User: What surface of ejaculatory bulb-specific protein 3, from Obtectomera, does this antibody Fv cover?

Target sequence: MNVDDVISNRRLLIAYVKCVLEKGRCTPEGKELKSHITEALQSGCDKCTDRQRRSIRKVIKHLIHNENNYWNQLVNMYDPNKIYSKMYERELGTI

Starting Fv: VH: QVQLKQSDAELVKPGASVKISCKASGYTSTRIPMHWVKQKPEQGLDWIGYIIAGYDLIKYNEKFKDKVTLTADKSSSTASMHLNSLTSEDSAVYFCKRYGKLIAYWGQGTTLTVSS VL: DILMTQSHKFMSTSVGDRVSITCKASQDISNNLAWYQQKPGRSPKVLIYSASRRNTGVPDRFTGSGSGTDFTLTISNVQSEDLTDYFCQQSYNEQSTFGVGTKLELK

The two are predicted to dock like this:
């Protein structure tokens, strides 16, 4: 998955986010994003490669800054006690 | 399917300190928080705090910050809770707890009795 | 702190009945609510997570419903082993808080 292409195409990004929220159909790329976003929000991407961690952090940064409503929906669904989301917001949310 | 095994029950005198341990097996990542919870009879459950060894991150409930110190061994899957200056109000069952995705898994509990 | 209120500390029922246990949050917590069962001398067992999702191995007579501030655990066809304690817990923020519990007793 090319993360830069996904971030730059808002309609594509939202389609993938809706897949992750179980509010839309999932392409194979959407399922890949779902796997990595849920790992990020439930374990800090513990089972991710270093490349996958860097890529998912780009997506998360973009969501925090540009799609905050969807970010909050993902957090509510996948991050108990909001532990990982607060870590990401602290690290990525202030320019 | 994480399993959490806690140290044995403790009987201690007022003013002493005690260390309660919790060893994780199965999924043992250092990036997963270990939570601690206090249960007194008739008073319900109080969240004490959590520690994430891999991030060197500790969060305390303000109620317990002067009573409790949380530690973890990064090379093992063992978290510990240190309670100081014990009084009868510290007599309780203490649980460690960890999420596997959205499901919390609990240790068997450690009973602490503070008695003169 | 988010206060979790279970209005009935005790509820009486009979085997075979349908009973509903309520939990109210002091603010909107979306679906960040778990229901626990706890038997004497044992650790809590998760019955329901995300307000309505049943944990693996939990009988389908246990149903969770609600969102926002008002939540309900419903036990249909109550069995004798169900006559024990039930707690709700919010996971909306780091400061986890629990209901005081409801003990389900034989009428």
């Amino acid at each position: 998955m090319n993360v830069d292409d996904v971030i730059s195409n808002r309609r594509l990004l939202i389609a993938y986010v809706k897949c992750v929220l179980e509010k839309g159909r999932c392409t194979p790329e959407g399922k890949e994003l779902k796997s990595h976003i849920t790992e990020a929000l439930q374990s800090g991407c513990d089972k991710c490669t270093d490349r996958q961690r860097r890529s998912i952090r780009k997506v998360i940064k973009h969501l925090i800054h540009n799609e905050n409503n969807y970010w909050n929906q993902l957090v509510n669904m996948y991050d108990p006690n909001k532990i990982y989301s607060k870590m990401y917001e602290r690290e990525l949310g202030t320019i | 399917q994480v399993q959490l095994k806690q140290s044995d029950a403790e009987l201690v005198k007022p003013g002493a300190s005690v260390k309660i341990s919790c060893k994780a097996s199965g999924y043992t990542s250092t990036r997963i928080p270990m939570h601690w919870v206090k249960q007194k009879p008739e008073q319900g459950l109080d969240w004490i705090g959590y520690i994430i060894a891999g991030y060197d991150l500790i969060k305390y409930n303000e109620k317990f910050k002067d009573k409790v110190t949380l530690t973890a061994d990064k090379s093992s899957s063992t978290a510990s809770m240190h309670l100081n200056s014990l009084t009868s109000e510290d007599s309780a069952v203490y649980f460690c707890k960890r999420y596997g995705k959205l499901i919390a898994y609990w240790g068997q509990g450690t009973t602490l009795t503070v008695s003169s | 702190d988010i206060l979790m209120t279970q209005s009935h500390k005790f509820m009486s029922t009979s085997v075979g009945d349908r009973v509903s246990i309520t939990c109210k949050a002091s603010q909107d917590i979306s679906n960040n609510l778990a229901w626990y069962q706890q038997k004497p001398g044992r650790s809590p067992k998760v019955l329901i997570y995300s307000a309505s999702r049943r944990n693996t191995g939990v009988p389908d007579r246990f149903t969770g419903s609600g969102s926002g501030t008002d939540f309900t655990l419903t036990i249909s066809n109550v069995q004798s082993e169900d006559l024990t304690d039930y707690f709700c817990q919010q996971s909306y923020n780091e400061q986890s808080t629990f209901g005081v519990g409801t003990k389900l007793e034989l009428k």

Expert: It covers two neighbouring patches, one from Gln42 to Lys47 and the other from Asn76 to Met87, where a loop containing Pro80 and Asn81 joins two helices. All structures and binding effects here are computed estimates, with no experimental test behind them. Numbering is sequential along each chain, and antibody residues are marked heavy-chain or light-chain.

User: The first step is heavy-chain p.Tyr99Phe, in CDR-H3, where the tyrosine rests against the target's Pro80. What happens?

Expert: Predicted binding is greatly reduced, and the model finds no reliable pose. Phenylalanine keeps the ring, so the hydroxyl seems to matter, though the starting contacts do not show why. The starting design remains the parent, the best so far and the base for the next edit.

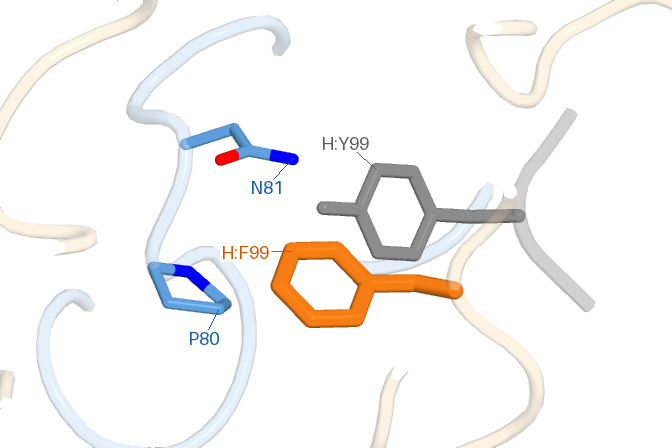
Heavy-chain p.Tyr99Phe near target Pro80 and Asn81, with the old side chain gray, the new one orange and target residues blue. The close-ups each come from a single predicted structure, whose polar contacts are dashed; the discussion ignores those that don't recur across predictions.

User: Heavy-chain Leu102, in the same loop, lies against the target's Tyr78 and Pro80. What about p.Leu102Ile?

Expert: This is predicted to destabilize the complex severely, so leucine stays. No convincing pose emerges. Isoleucine is just as hydrophobic but branches closer to the backbone, which may fit poorly against those two rings.

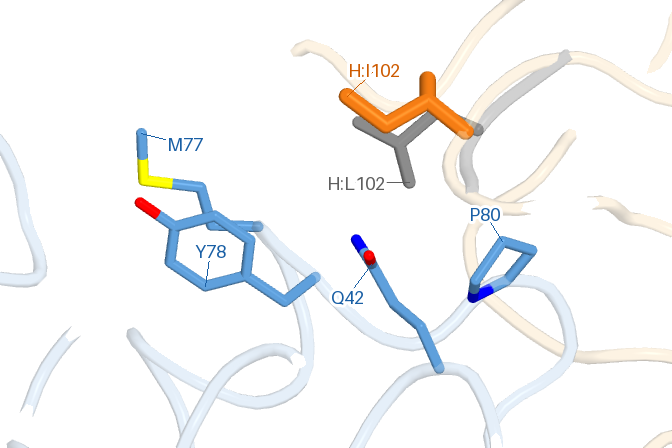
Heavy-chain p.Leu102Ile, laid onto the parent's pose, with target Gln42, Met77, Tyr78 and Pro80.

User: And heavy-chain p.Ile52Thr? That CDR-H2 isoleucine only grazes the target's Ile83 and Met87.

Expert: The edit is predicted to be very damaging and is dropped. The Fv cannot be placed with confidence. Such light contact hardly explains it, but a smaller, polar side chain may suit these hydrophobic neighbours badly.

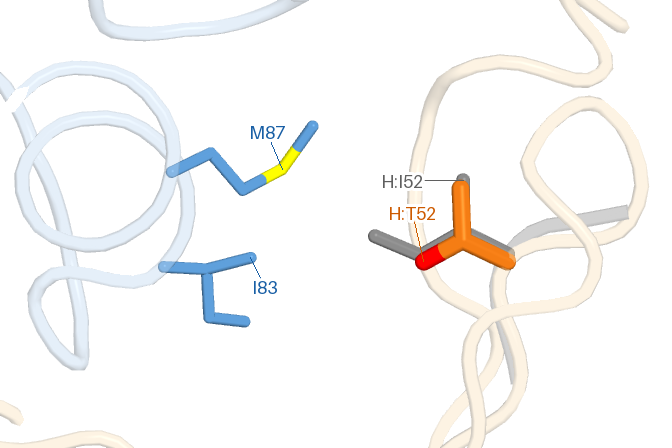
Heavy-chain p.Ile52Thr, overlaid on the parent's pose, with target Ile83 and Met87.

User: In CDR-H1, heavy-chain Pro33 sits against the target's Ile83 and Tyr84. How does p.Pro33Val fare?

Expert: Predicted binding is improved, and this becomes the parent. Valine touches the same two residues, and its backbone hydrogen-bonds to Tyr84. Unlike proline, it has a backbone NH to donate, which may account for the gain.

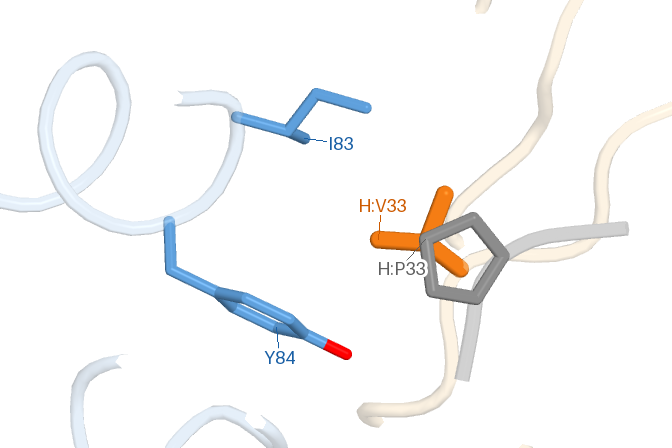
Heavy-chain p.Pro33Val beside target Ile83 and Tyr84.

User: Light-chain Glu94, in CDR-L3, packs and forms a salt bridge with the target's Lys86, and shares a backbone hydrogen bond with Asn81. What does p.Glu94Val do?

Expert: It is predicted to destabilize the complex strongly, so glutamate is kept. There is no trustworthy pose. Valine cannot pair with the lysine's charge, and its branching might also disturb the backbone next to Asn81.

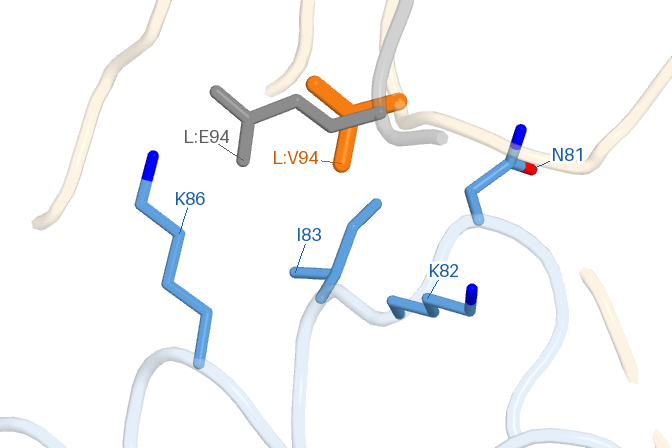
Light-chain p.Glu94Val, laid onto the parent's pose, with target Asn81, Lys82, Ile83 and Lys86.

User: What about heavy-chain p.Tyr50Trp, where the CDR-H2 tyrosine leans on the target's Ile83?

Expert: The edit is predicted to be advantageous and joins Val33 in the parent. Tryptophan also leans on Ile83, and its broader ring probably covers that hydrophobic side chain better. The salt bridge from light-chain Glu94 to target Lys86 drops out of this model, so that bridge alone may not explain the preference for glutamate.

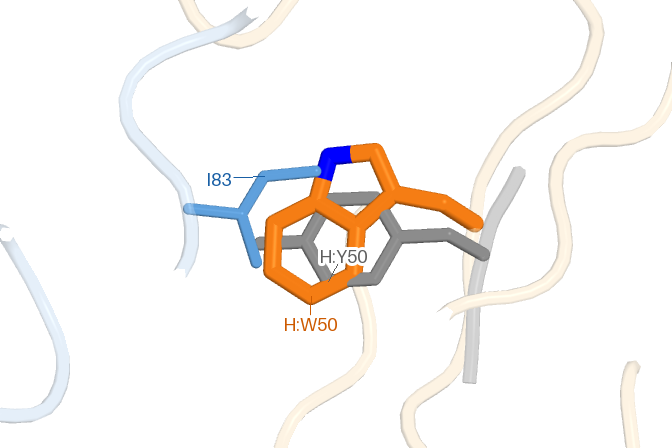
Heavy-chain p.Tyr50Trp against target Ile83.

User: Heavy-chain Gly100, in CDR-H3, has no consistent contact with the target. What comes of p.Gly100Lys?

Expert: Predicted binding is essentially unchanged, and the parent keeps glycine. Lysine finds no lasting partner either, so the position seems to have room for a side chain without profiting from this one.

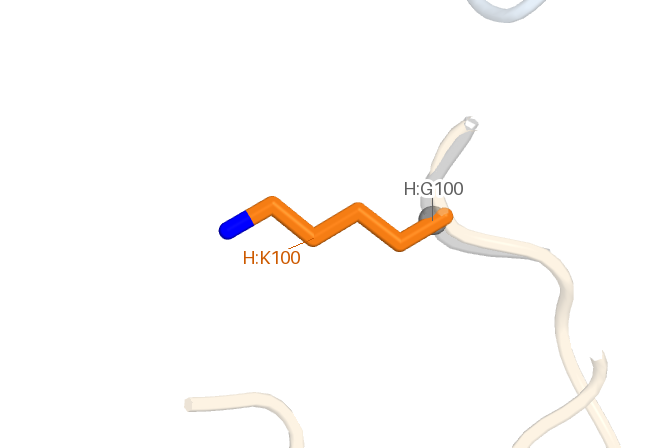
Heavy-chain p.Gly100Lys, with no target residue near enough to draw.

User: Light-chain Ser91, in CDR-L3, touches the target's Pro80 and bonds backbone to backbone with Asn81. What about p.Ser91Arg?

Expert: Predicted binding is sharply reduced, so serine stays. Arginine loses both contacts and makes a backbone hydrogen bond to target Lys82 instead. Light-chain Tyr92 and Asn93 lose their bonds to Lys82 and Asn81, while heavy-chain Val33, His35 and Tyr99 form new contacts with Asn81. The long, charged side chain appears to upset the alignment between CDR-L3 and the target loop.

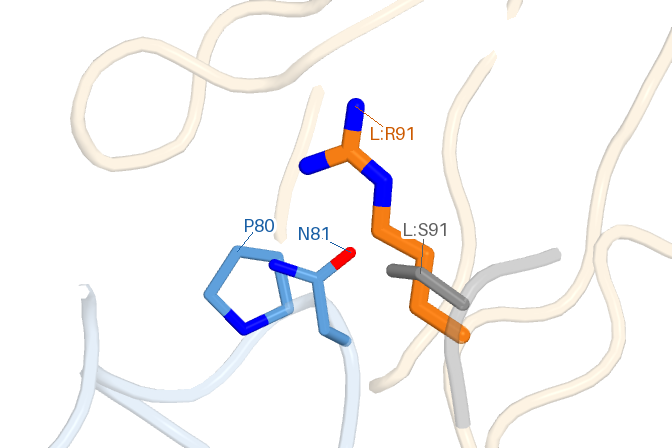
Light-chain p.Ser91Arg with target Pro80 and Asn81.

User: Heavy-chain Arg31, in CDR-H1, lies against the target's Gly44 and Asp46, close to the like-charged Arg53, and its backbone bonds to Tyr84. How does p.Arg31Thr do?

Expert: It is predicted to be highly damaging and is not kept. Threonine merely brushes Tyr84 and Met87, and the pose shifts. Heavy-chain Ser29 loses its hydrogen bond to target Asp46, light-chain Arg53 its salt bridge to target Glu22, and light-chain Glu94 its backbone bond to target Asn81. Arginine's reach and charge near Asp46 probably outweigh any repulsion from the target's Arg53.

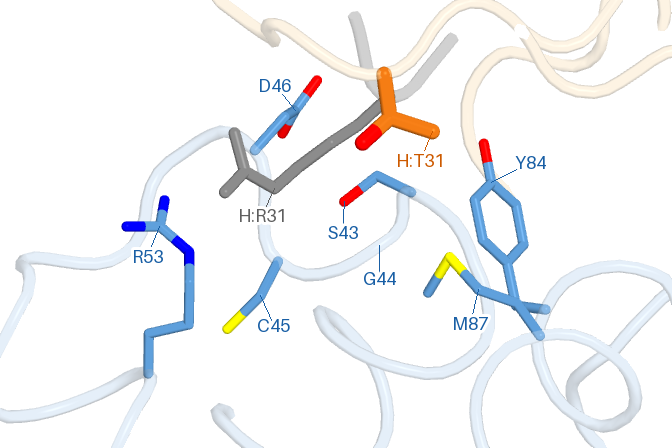
Heavy-chain p.Arg31Thr with target residues including Gly44, Asp46, Arg53, Tyr84 and Met87.

User: And light-chain p.Gln90Tyr? This CDR-L3 glutamine scarcely reaches the target's Asn81.

Expert: Predicted binding is much reduced, and glutamine stays. No dependable pose is found. Target contacts do not explain this, but glutamine here often supports the shape of CDR-L3, which a bulky ring could distort.

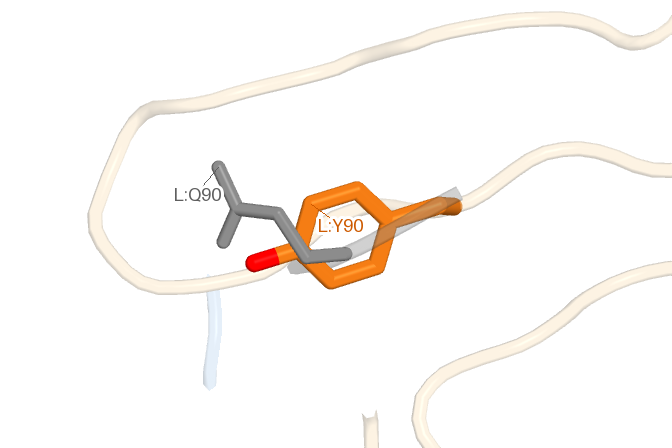
Light-chain p.Gln90Tyr, with no target residue close enough to show.

User: The next step combines heavy-chain p.Val33Ala and p.Ile103Val. Val33 packs against the target's Ile83 and Tyr84 and has its backbone bond to Tyr84, while Ile103, in CDR-H3, makes no regular target contact. What is the result?

Expert: The pair is predicted to stabilize the complex, and both edits enter the parent alongside Trp50. Ala33 gives up the packing but keeps the backbone bond, and Val103 still has no regular partner. Heavy-chain Ile52 now packs against target Tyr84, and heavy-chain Tyr55 hydrogen-bonds to the backbone of target Ser43 and Gly44. Target Asn81 loses its packing with heavy-chain His35 and its backbone bond with light-chain Glu94. Smaller side chains may let CDR-H2 settle closer, but neither edit can be credited alone.

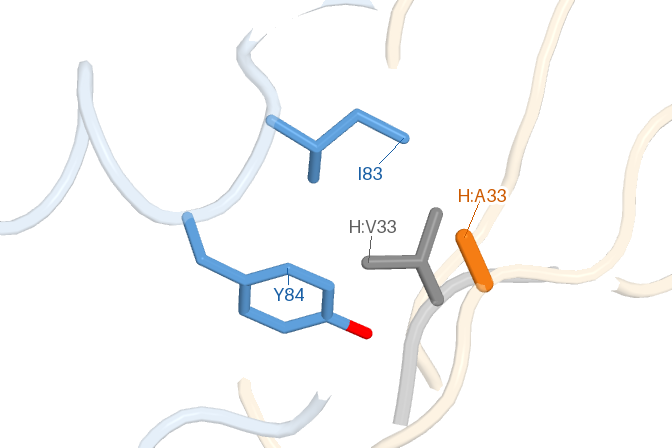
Heavy-chain p.Val33Ala beside target Ile83 and Tyr84.

User: Light-chain Tyr92 rests on the target's Asn76, and its backbone bonds to Lys82. What about p.Tyr92Glu?

Expert: This is predicted to destabilize the complex badly, so tyrosine remains. The model settles on no credible pose. Although a lysine is nearby, an acid apparently cannot replace the flat ring against Asn76.

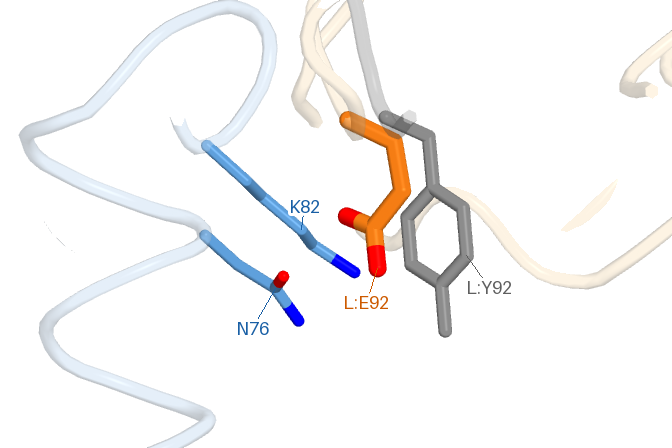
Light-chain p.Tyr92Glu, superimposed on the parent's pose, with target Asn76 and Lys82.

User: Light-chain Ser91 still contacts the target's Pro80 and Asn81. What does p.Ser91Leu give?

Expert: Predicted binding is markedly reduced, and the parent stands. Leucine keeps the backbone bond to Asn81, but both it and heavy-chain Tyr99 lose contact with Pro80. Hydrogen bonds from heavy-chain Tyr55 to target Ser43 and from light-chain Asn32 to target Asn76 also go. New contacts, including light-chain Asn32 against Pro80 and the restored light-chain Glu94 bond to Asn81, do not seem to compensate. As with arginine, disturbed packing around Pro80 is a likely cause.

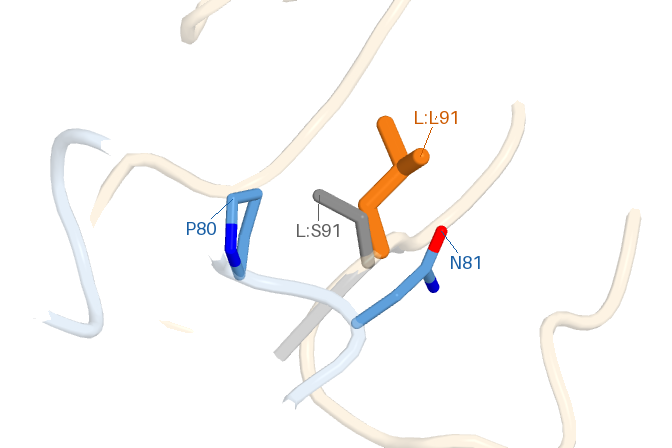
Light-chain p.Ser91Leu with target Pro80 and Asn81.

User: Heavy-chain Ser29, in CDR-H1, hydrogen-bonds to the target's Asp46, and light-chain Glu94 again has both packing and a salt bridge with Lys86. What about heavy-chain p.Ser29Gln together with light-chain p.Glu94Tyr?

Expert: The combination is predicted to be severely damaging, and neither edit is kept. It yields no reliable pose. Glutamine may be too long for serine's bond, and tyrosine, like valine earlier, lacks the negative charge. Either or both could be responsible.

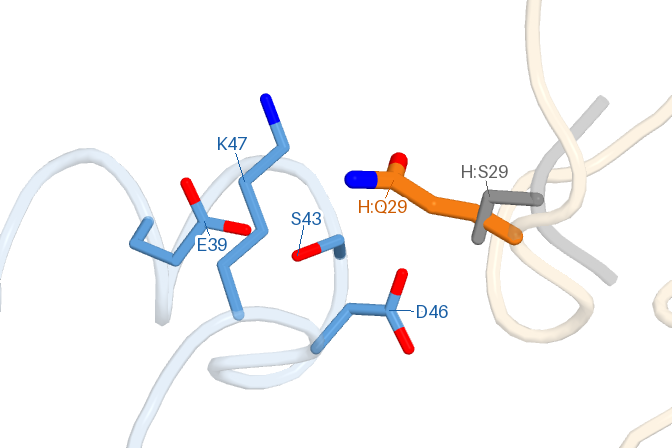
Heavy-chain p.Ser29Gln, laid onto the parent's pose, with target Glu39, Ser43, Asp46 and Lys47.

User: In this parent, heavy-chain Arg31 forms a salt bridge with the target's Asp46, besides packing there and keeping its backbone bond to Tyr84. How does p.Arg31Val fare?

Expert: Predicted binding is drastically reduced, so arginine stays. The placement of the Fv becomes uncertain. Valine and threonine are both short, branched and uncharged, which supports the idea that this position needs to reach Asp46.

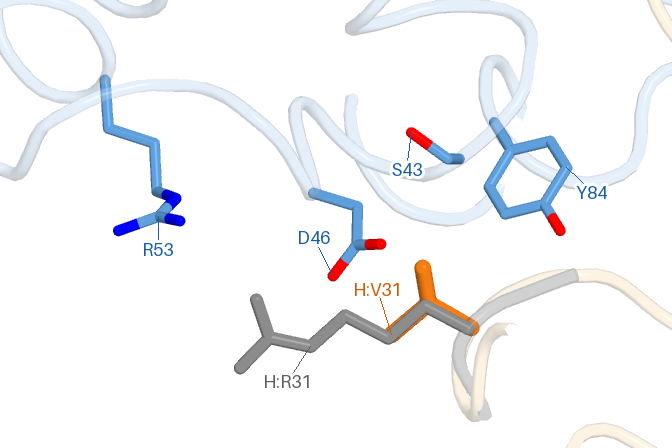
Heavy-chain p.Arg31Val, overlaid on the parent's pose, with target Ser43, Asp46, Arg53 and Tyr84.

User: And light-chain p.Ser91Tyr, replacing the serine that touches the target's Pro80 and bonds to the backbone of Asn81?

Expert: It is predicted to be tolerated, with no clear gain, so the parent is retained. Tyrosine preserves both contacts. Size alone therefore cannot explain the arginine and leucine results. Keeping contact with Pro80 seems to be what counts, and a flat ring can lie well against proline.

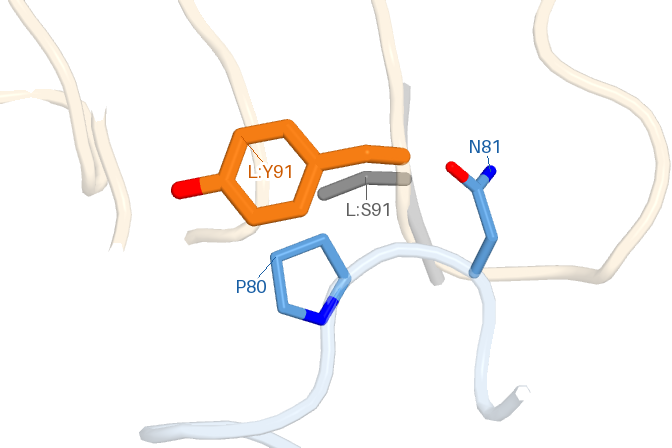
Light-chain p.Ser91Tyr with target Pro80 and Asn81.

User: Which design is best overall?

Expert: The one carrying heavy-chain p.Pro33Ala, p.Tyr50Trp and p.Ile103Val, with the light chain unaltered. Its predicted binding is greatly improved over the start, and its interface is modelled with confidence.

Final Fv: VH: QVQLKQSDAELVKPGASVKISCKASGYTSTRIAMHWVKQKPEQGLDWIGWIIAGYDLIKYNEKFKDKVTLTADKSSSTASMHLNSLTSEDSAVYFCKRYGKLVAYWGQGTTLTVSS VL: DILMTQSHKFMSTSVGDRVSITCKASQDISNNLAWYQQKPGRSPKVLIYSASRRNTGVPDRFTGSGSGTDFTLTISNVQSEDLTDYFCQQSYNEQSTFGVGTKLELK

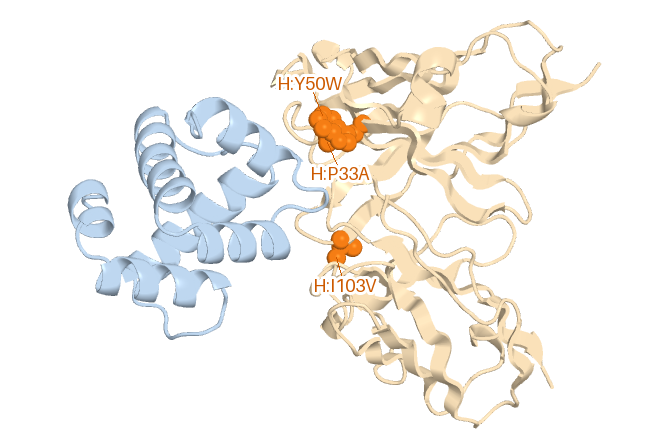
The final complex, with the target pale blue, the Fv pale orange and side chains that differ from the start as orange spheres.

User: So what does this target want from a binder?

Expert: Around the target's Tyr78 and Pro80, the predictions favor heavy-chain Tyr99 and Leu102, with serine or tyrosine at light-chain 91. Along the target's Asn76, Asn81, Lys82 and Lys86, they favor a CDR-L3 that keeps its backbone hydrogen bonds, Gln90, the ring of Tyr92 and the acid of Glu94.

For the target's Ile83, Tyr84 and Met87, they favor a broad aromatic at heavy-chain 50, hydrophobic Ile52, and a small residue with a free backbone NH at heavy-chain 33. The target's Asp46 is best met by the long, positive heavy-chain Arg31, with Ser29 supplying a hydrogen bond.

They argue against short, uncharged residues at heavy-chain 31, threonine at heavy-chain 52, and arginine or leucine at light-chain 91. Near the target's Pro80, even losing a hydroxyl or moving a branch point is predicted to be costly.